# Substitutions in a minibinder against a DUF488 domain-containing protein

The target was a DUF488 domain-containing protein from Hyphomicrobiales.

Target sequence: MAKRESSMYTLNTIGYEGTDIDTFVASLKSAGVSAIADVRAVAISRKPGFSKTRLRDRLENEGIKYLHFIDLGDPKPGRQAAREGRFAAFRAIYNEHLSTDAATNALDELQQFAHNNDVCLLCFERDPENCHRSIVADVLQERLDMRVEHLLSGGGVAVDVGIRDERSGSNPCQSSPSA

Starting binder sequence: MRELSEAEFTEVVALLIEQALAAREGGSDEEILREFLRAVRRERRRLRREGIGLRSDEAMVARYREIMAGVDPN

Modelled complex:
């Protein structure tokens, strides 16, 4: 597979914790994202607009492609380890998952998708270091020699230090629905 | 009648959860489960016409609970 020139391409990542769908989409557009790679194991959310079907429909109406890479999702033991603050265990579990045939095939598909699109990886966590998307991003960075940018929803408007959303009508999601 | 693989079964349950959540934005856990079960009954009938069998209501609810525990991780 031909390697993209590293200086031409950026791989973005984003989490939807603490944001709403309108702010999220605006952040993607400001960053020039043309495609979302959803790497959630569970692509369902109590937050309106972020479950797979609704998110895909919204993004496609905005001209942004959407694919769900369920096999790159963090398996249940990894999600449990991260919830318990055992991040070394989480990373070990997730790295072992990446060696499976299913995850290997999904990584190959994602690599092709990122070669042809301005891709942004999607998961829940605002902080990429607490989310498997940072591990996926590292793998793609090495494979494709890409720059990685971790977006914050509303972060393109960082003039409000601490990531407050300047879009006045949008209510940033609180720290949790169950998040 | 064809049975769903584990992956297909999970996808169907997830889709019906999405429908229940959309029907009851802000709903209690009980309200969402009721909407889910309504969606299960409709989908079972639809899939039966396509020669596809859904698992029992008990299996559907068990999978629902597993999935919902992972929604928007706390």
């Amino acid at each position: 597979m031909a390697k993209r020139e590293s200086s031409m391409y950026t791989l973005n990542t984003i989490g939807y914790e603490g944001t709403d769908i309108d702010t999220f989409v605006a952040s993607l557009k400001s960053a020039g994202v043309s495609a979302i790679a959803d790497v959630r194991a569970v692509a369902i959310s109590r937050k309106p607009g972020f479950s797979k079907t609704r998110l895909r429909d919204r993004l496609e109406n905005e001209g942004i492609k959407y694919l769900h890479f369920i096999d790159l999702g963090d398996p249940k033991p990894g999600r449990q380890a991260a919830r318990e603050g055992r991040f070394a265990a989480f990373r070990a579990i997730y790295n072992e998952h990446l060696s499976t045939d299913a995850a290997t095939n999904a990584l190959d598909e994602l690599q092709q998708f990122a070669h042809n699109n301005d891709v942004c990886l999607l998961c829940f966590e605002r902080d990429p270091e607490n989310c498997h998307r940072s591990i996926v991003a590292d793998v793609l960075q090495e494979r494709l020699d890409m720059r990685v940018e971790h977006l914050l929803s509303g972060g393109g408007v960082a003039v409000d230090v601490g990531i407050r959303d300047e879009r006045s009508g949008s209510n940033p999601c609180q720290s949790s629905p169950s998040a | 009648m064809r049975e769903l693989s584990e992956a297909e079964f999970t996808e169907v349950v997830a889709l019906l959860i999405e429908q229940a959540l959309a029907a009851r934005e802000g709903g209690s856990d009980e309200e969402i489960l009721r909407e889910f079960l309504r969606a299960v009954r409709r989908e079972r009938r639809r899939l039966r016409r396509e020669g596809i069998g859904l698992r029992s209501d008990e299996a559907m609810v068990a999978r629902y609970r597993e999935i919902m525990a992972g929604v928007d991780p706390n």

All structures were computed, so every effect on binding described here is a prediction rather than a measurement.

## Contacts from helices 1 and 3

The first mutant combined Glu18Leu and Asn74Thr in the binder. Glu18, in helix 1, had rested against target Ser51, Lys52 and Thr53, hydrogen bonding to the backbone of the latter two and to the Thr53 side chain. The terminal Asn74 had no consistent contact. Predicted affinity decreased, and the starting design remained the running best. Leu18 lay against target Ile44 and Ser51, Thr74 grazed target Gln174, and binder Met68 reached target Arg46. Leucine has no side-chain group for hydrogen bonding, which probably mattered, although the two substitutions were not separated.

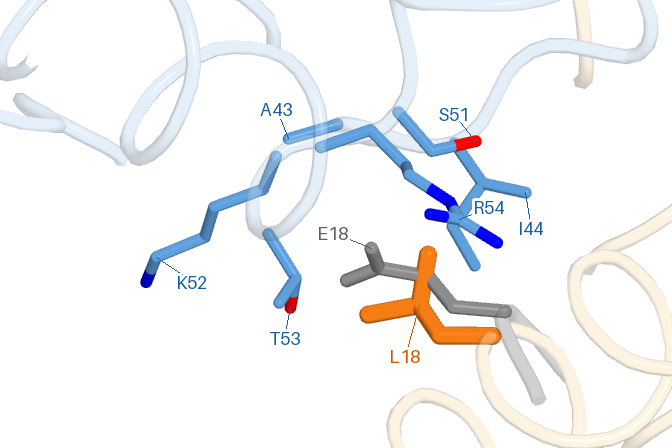
Glu18Leu is shown near target Ile44, Ser51, Lys52 and Thr53, with the old side chain in gray, the new one in orange and target residues in blue. Here and below, any dashes link polar atoms that lie close in one sampled model; only those that persist from model to model count as bonds in the text.

Ala14Arg in helix 1 was paired with Ala69Met in helix 3. These alanines had only brushed target Ile44 and Arg83, respectively. Predicted binding was essentially unchanged, and neither substitution was kept. Arg14 contacted target Ile44 and Lys52, while Met69 lightly touched target Lys76. Repulsion between Arg14 and the like-charged lysine may have offset any benefit from the added contact.

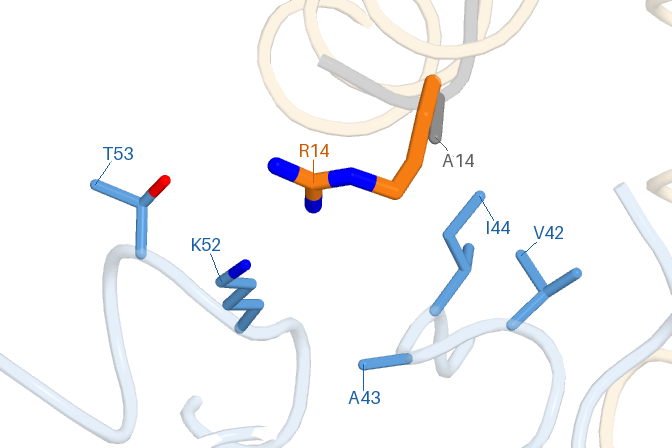
Ala14Arg is shown with target Val42, Ile44, Lys52 and Thr53.

Ala69Glu alone replaced the helix 3 alanine at the edge of target Arg83. It was predicted to improve binding, and the mutant became the running best. Glu69 leaned against target Lys76 and formed salt bridges with Arg79 and Arg83. These basic residues lie along a target helix, where a carboxylate probably supplied the complementary charge that both alanine and methionine lacked.

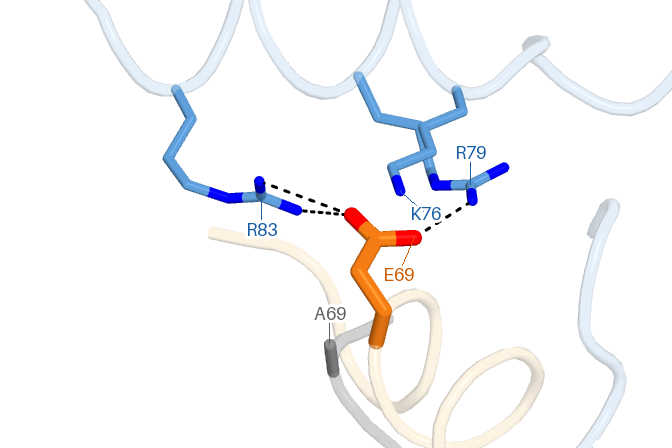
Ala69Glu is shown with target Lys76, Arg79 and Arg83.

The next mutant carried Ile17Tyr in helix 1 and Glu25Met in the following loop. Binder Ile17 had sat against target Ile44, and Glu25 against target Pro48. The predicted effect was strongly negative, and both were discarded. Tyr17 still met Ile44, whereas Met25 kept only a marginal contact with Pro48. The aromatic ring may have fitted less well than isoleucine, but these modest contact changes did not explain the size of the loss.

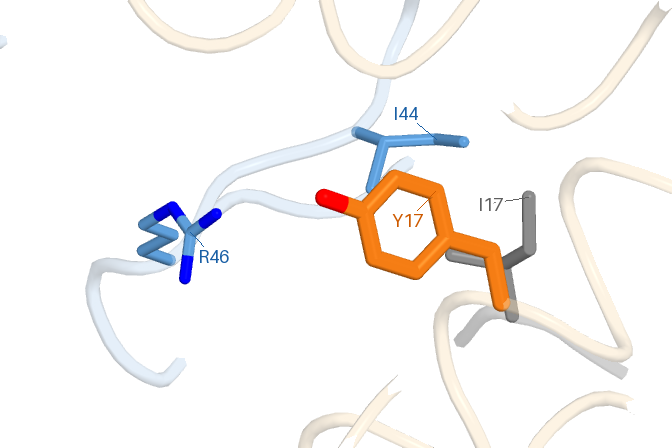
Ile17Tyr is shown with target Ile44 and Arg46.

## The binder's loops and neighboring helix positions

Gln19Asp and Pro73Asn were introduced together. Gln19, in helix 1, had no regular partner, while Pro73, in the C-terminal loop, had lain against target Arg79 and Phe124. Predicted affinity increased, and both substitutions entered the running best. Asp19 formed a salt bridge with target Arg54, as did the neighboring binder Glu18. Asn73 contacted target Arg83, and binder Glu69 lost its contact with target Lys76. The acidic pair at Arg54 offered a plausible explanation, though a contribution from replacing the proline could not be excluded.

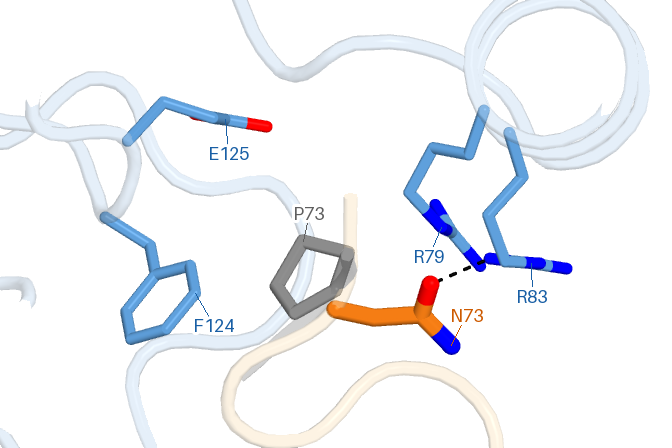
Pro73Asn is shown with target Arg79, Arg83, Phe124 and Glu125.

Glu25Ile and Asp72Val altered both of these binder loops. Glu25 had contacted target Pro48. Asp72 had nestled against target Ser45 and Phe124, with hydrogen bonds to Tyr16, Ser45 and the Arg46 backbone. By the model, this mutant was far less likely to bind, and it was dropped. It could not be placed reliably on the target, so no new contacts could be assigned. Valine cannot reproduce the hydrogen bonds of aspartate, making position 72 the likelier cause, although neither substitution was tested alone.

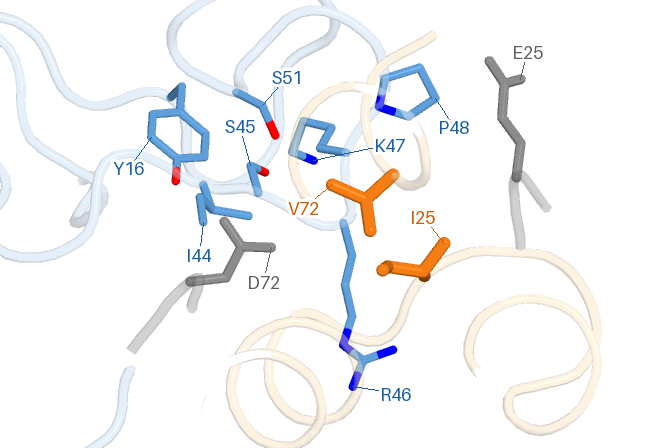
Asp72Val and Glu25Ile are shown with target Tyr16, Ser45, Arg46 and Pro48, with the mutant superimposed on the earlier design's pose.

Ile67Val shortened a helix 3 residue that had only skimmed target Val42 and Ile44. The predicted effect was neutral, and the running best retained isoleucine. Val67 made the same faint contacts, suggesting that the extra carbon contributed little to the interface.

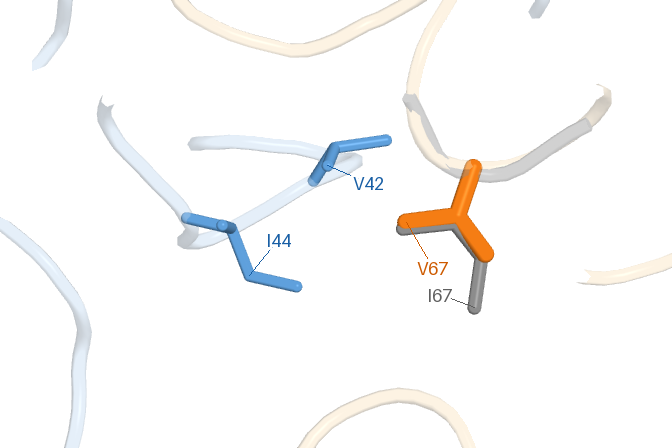
Ile67Val is shown with target Val42 and Ile44.

Ala22Leu in helix 1 accompanied Val71Thr in the C-terminal loop. Ala22 had been in slight contact with target Arg54, and Val71 had rested on target Ile44 and Ser45. Predicted affinity fell sharply, so the pair was not carried forward. Leu22 pressed against Arg54, whose salt bridges to binder Glu18 and Asp19 disappeared. Thr71 retained Ile44 but lost Ser45. The leucine may have crowded the arginine away from its acidic partners, and the threonine put a hydroxyl beside a hydrophobic side chain. Either could have contributed.

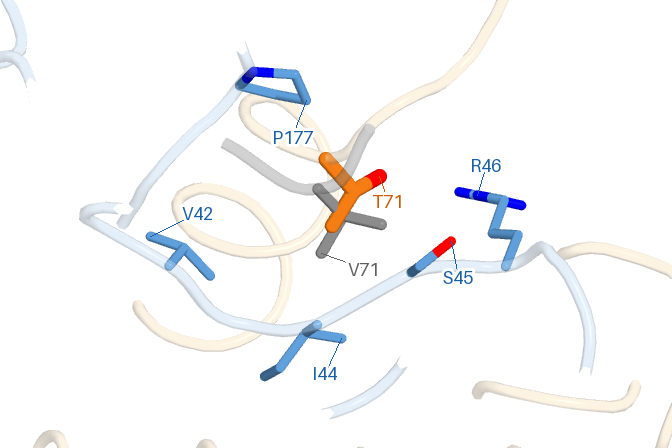
Val71Thr is shown with target Val42, Ile44, Ser45 and Arg46.

Ala14Trp was combined with Asp72Glu. Binder Ala14 had just reached target Ile44, while Asp72 had held the hydrogen bonds to target Tyr16, Ser45 and Arg46. The pair was predicted to impair binding severely and was set aside. Trp14 spread across target Val42, Ala43, Ile44, His68 and Ile70. Glu72 formed a salt bridge with Arg46 but made none of the aspartate's hydrogen bonds. The bulky ring, the longer acid or both may have displaced the binder, and the broader hydrophobic contact evidently did not compensate.

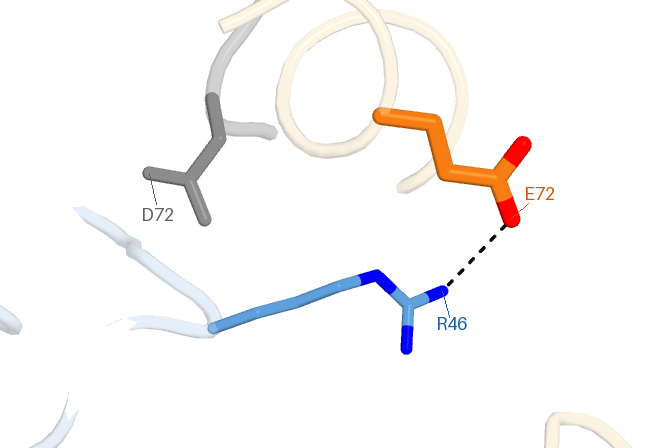
Asp72Glu is shown with target Arg46, with the old binder superimposed on the new pose.

Leu15Ser and Asn73Leu replaced a helix 1 leucine that had grazed target Thr53 and a loop asparagine that had lain against target Arg83. The predicted effect was negative, and the running best stood. Ser15 had no persistent contact, and Leu73 only brushed target Arg83 and Phe124. Leucine may have been a poorer partner for the arginine than an amide was, while serine, which favors helices less than leucine, could have weakened helix 1.

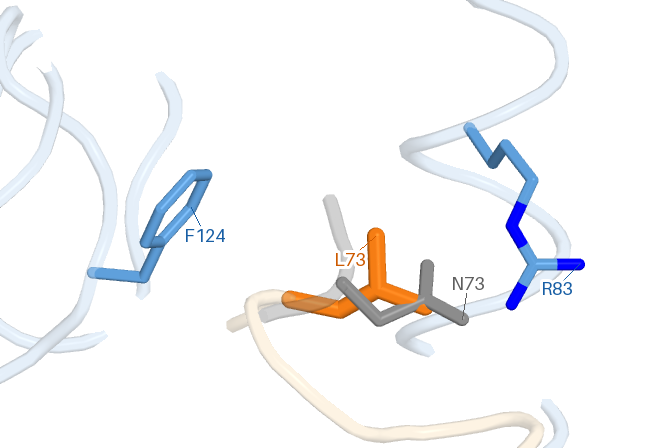
Asn73Leu is shown with target Arg83 and Phe124.

Ile17His was tested with Glu25Met, again changing the binder residues that met target Ile44 and Pro48. The model made this mutant much less likely to bind, and it was not retained. His17 exchanged the Ile44 contact for a hydrogen bond to the target Ser45 backbone, and Met25 had no stable partner. Binder Glu11 gained a salt bridge with target Lys52 and binder Ala14 moved against Ile44, but Glu18 lost its hold on target Thr53. Helix 1 appeared to have shifted. Because both mutants at position 17 also carried Met25, the loss could not be assigned to either site.

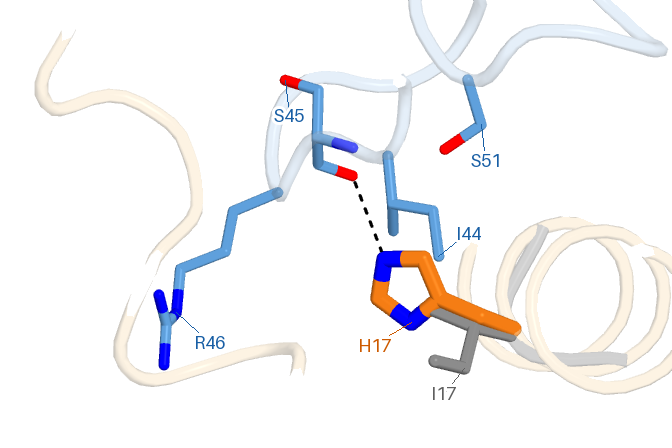
Ile17His is shown with target Ile44, Ser45, Arg46 and Ser51, with the old binder overlaid on the new pose.

Glu25Val and Asn73Gln changed the loop residues lying against target Pro48 and Arg83, respectively. Predicted affinity rose, and this mutant became the running best. Val25 preserved the Pro48 contact, while Gln73 stayed against Arg83 and added a hydrogen bond to it. A compact nonpolar side chain plausibly suited the proline ring, and the longer amide may have reached the arginine more easily. Their separate contributions remained unknown.

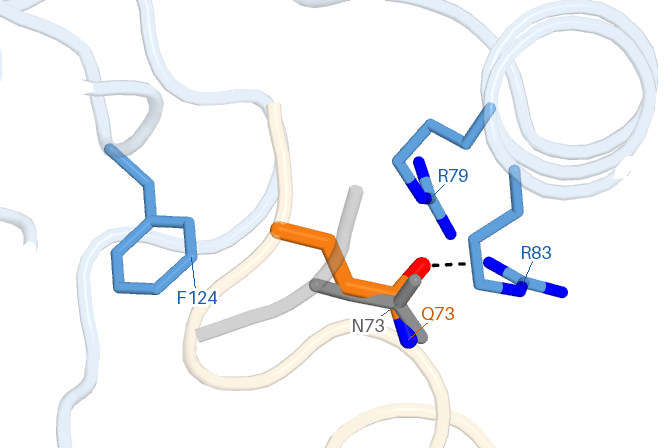
Asn73Gln is shown with target Arg79, Arg83 and Phe124.

## Around target Val42, Ile44 and Thr53

Ala14Leu was paired with Asp72Glu, replacing the alanine at the fringe of target Ile44 and the aspartate bonded to target Tyr16, Ser45 and Arg46. The predicted effect was strongly negative, and neither was adopted. Leu14 and binder Glu18 both contacted Ile44. Glu72 kept the Tyr16 hydrogen bond and the contact with target Phe124 but lost Ser45 and Arg46. Binder Glu69 traded its salt bridges with target Arg79 and Arg83 for one with Lys76, and Gln73 lost its hydrogen bond to Arg83. The extra methylene at position 72 may have pushed the loop out of place, although position 14 had again been enlarged too.

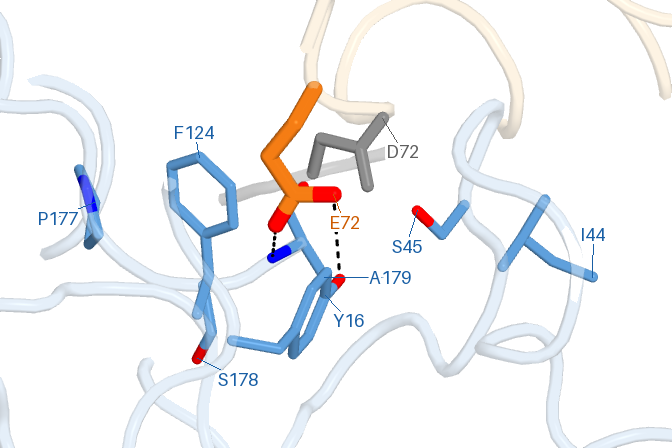
Asp72Glu is shown with target Tyr16, Ile44, Ser45 and Phe124.

Ala14Val changed only the helix 1 alanine bordering target Ile44. Predicted affinity decreased, and alanine was kept. Val14 made fuller contact with Ile44, so the contacts alone did not explain the result. A beta-branched residue may have been less comfortable in the helix. Size alone seemed an insufficient explanation, since the mutant containing Arg14 had been neutral.

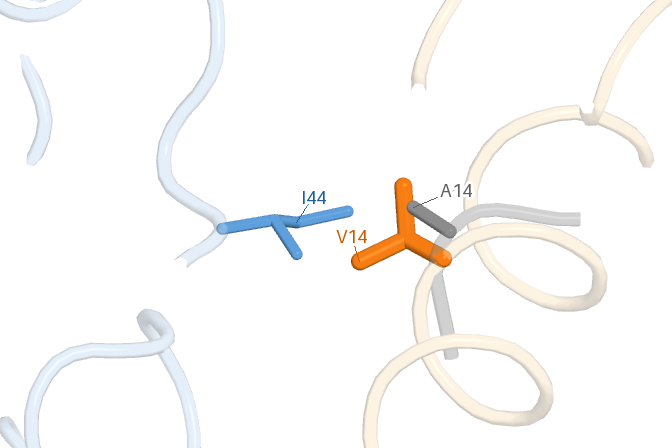
Ala14Val is shown with target Ile44.

Gly70Pro replaced a glycine at the end of helix 3 that had lightly touched target Val42 and Arg79. It was predicted to impair binding greatly and was discarded. Pro70 settled against Val42, but binder Glu69 lost its salt bridge with Arg79. Proline restricts the backbone and lacks an amide hydrogen, so it probably distorted the passage from the helix into the C-terminal loop.

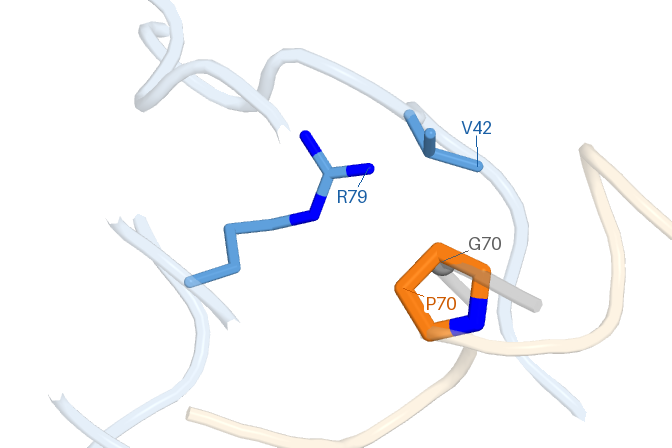
Gly70Pro is shown with target Val42 and Arg79.

Glu18Asp shortened the helix 1 acid that had contacted target Ser51, hydrogen bonded to the backbone and side chain of Thr53, and formed a salt bridge with Arg54. The mutant was less likely to bind, by the model, and the running best was unchanged. Asp18 kept the Arg54 bridge and hydrogen bonded to Ser51, but no longer reached Thr53. Binder Glu69 also lost its bridges to target Arg79 and Arg83. As with Leu18, the Thr53 hydrogen bonds were missing, suggesting that this position needed glutamate's length as well as its carboxylate.

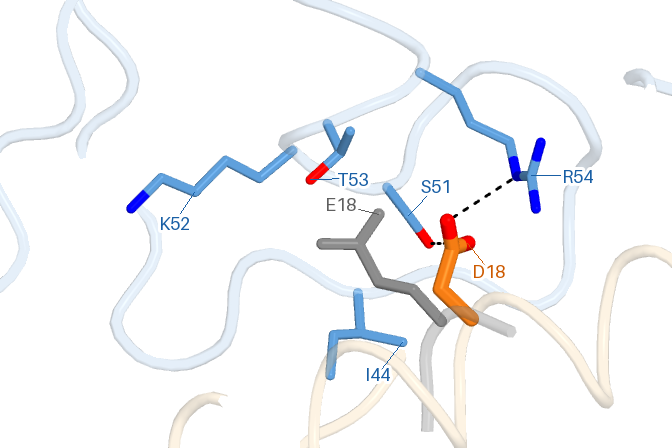
Glu18Asp is shown with target Ser51, Lys52, Thr53 and Arg54.

## The interface as a whole

The best design overall carried Gln19Asp, Glu25Val, Ala69Glu and Pro73Gln relative to the start. By the model, it was far more likely to bind than the starting design, and its interface was predicted with confidence.

Final binder sequence: MRELSEAEFTEVVALLIEDALAARVGGSDEEILREFLRAVRRERRRLRREGIGLRSDEAMVARYREIMEGVDQN

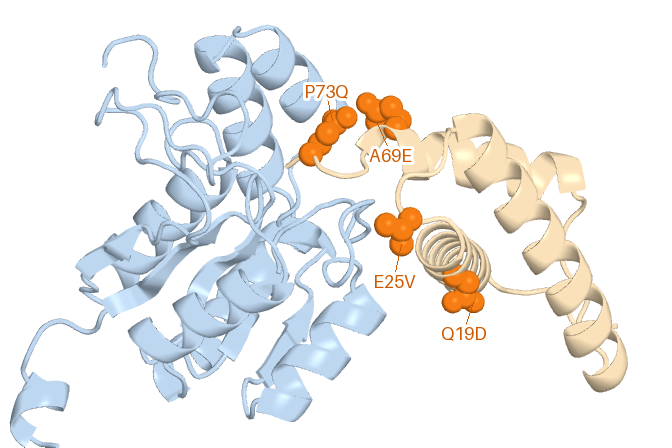
The final complex is shown with the target in pale blue, the binder in pale orange and the side chains that differ from the start as orange spheres.

The predictions favored acidic binder residues facing this target's basic surface. Glu69 met target Lys76, Arg79 and Arg83, and was the only improvement isolated by a single substitution. Glu18 and Asp19 paired with target Arg54, and the unvaried Asp29 with target Arg46. Length appeared to matter too: glutamate was preferred at position 18 for reaching target Thr53, and aspartate at position 72 for bonding to target Tyr16, Ser45 and the Arg46 backbone, although Asp72 was never changed alone.

Around these polar contacts, the predictions favored aliphatic binder residues, with Ile17 and Val71 against target Ile44 and Val25 against target Pro48, and an amide, Gln73, at target Arg83. These preferences rested on paired substitutions. In the final model, binder Leu21 also lay against target Arg46, and Asn74 against target Glu125, Cys131 and His132.

The predictions disfavored proline at binder position 70, valine at 14, and any tested replacement of Glu18 or Asp72. Mutants with a ring at 17 together with methionine at 25, or leucine at 22 together with threonine at 71, were also predicted to bind much more weakly. Added hydrophobic contact did not make up for lost hydrogen bonds and salt bridges in these models.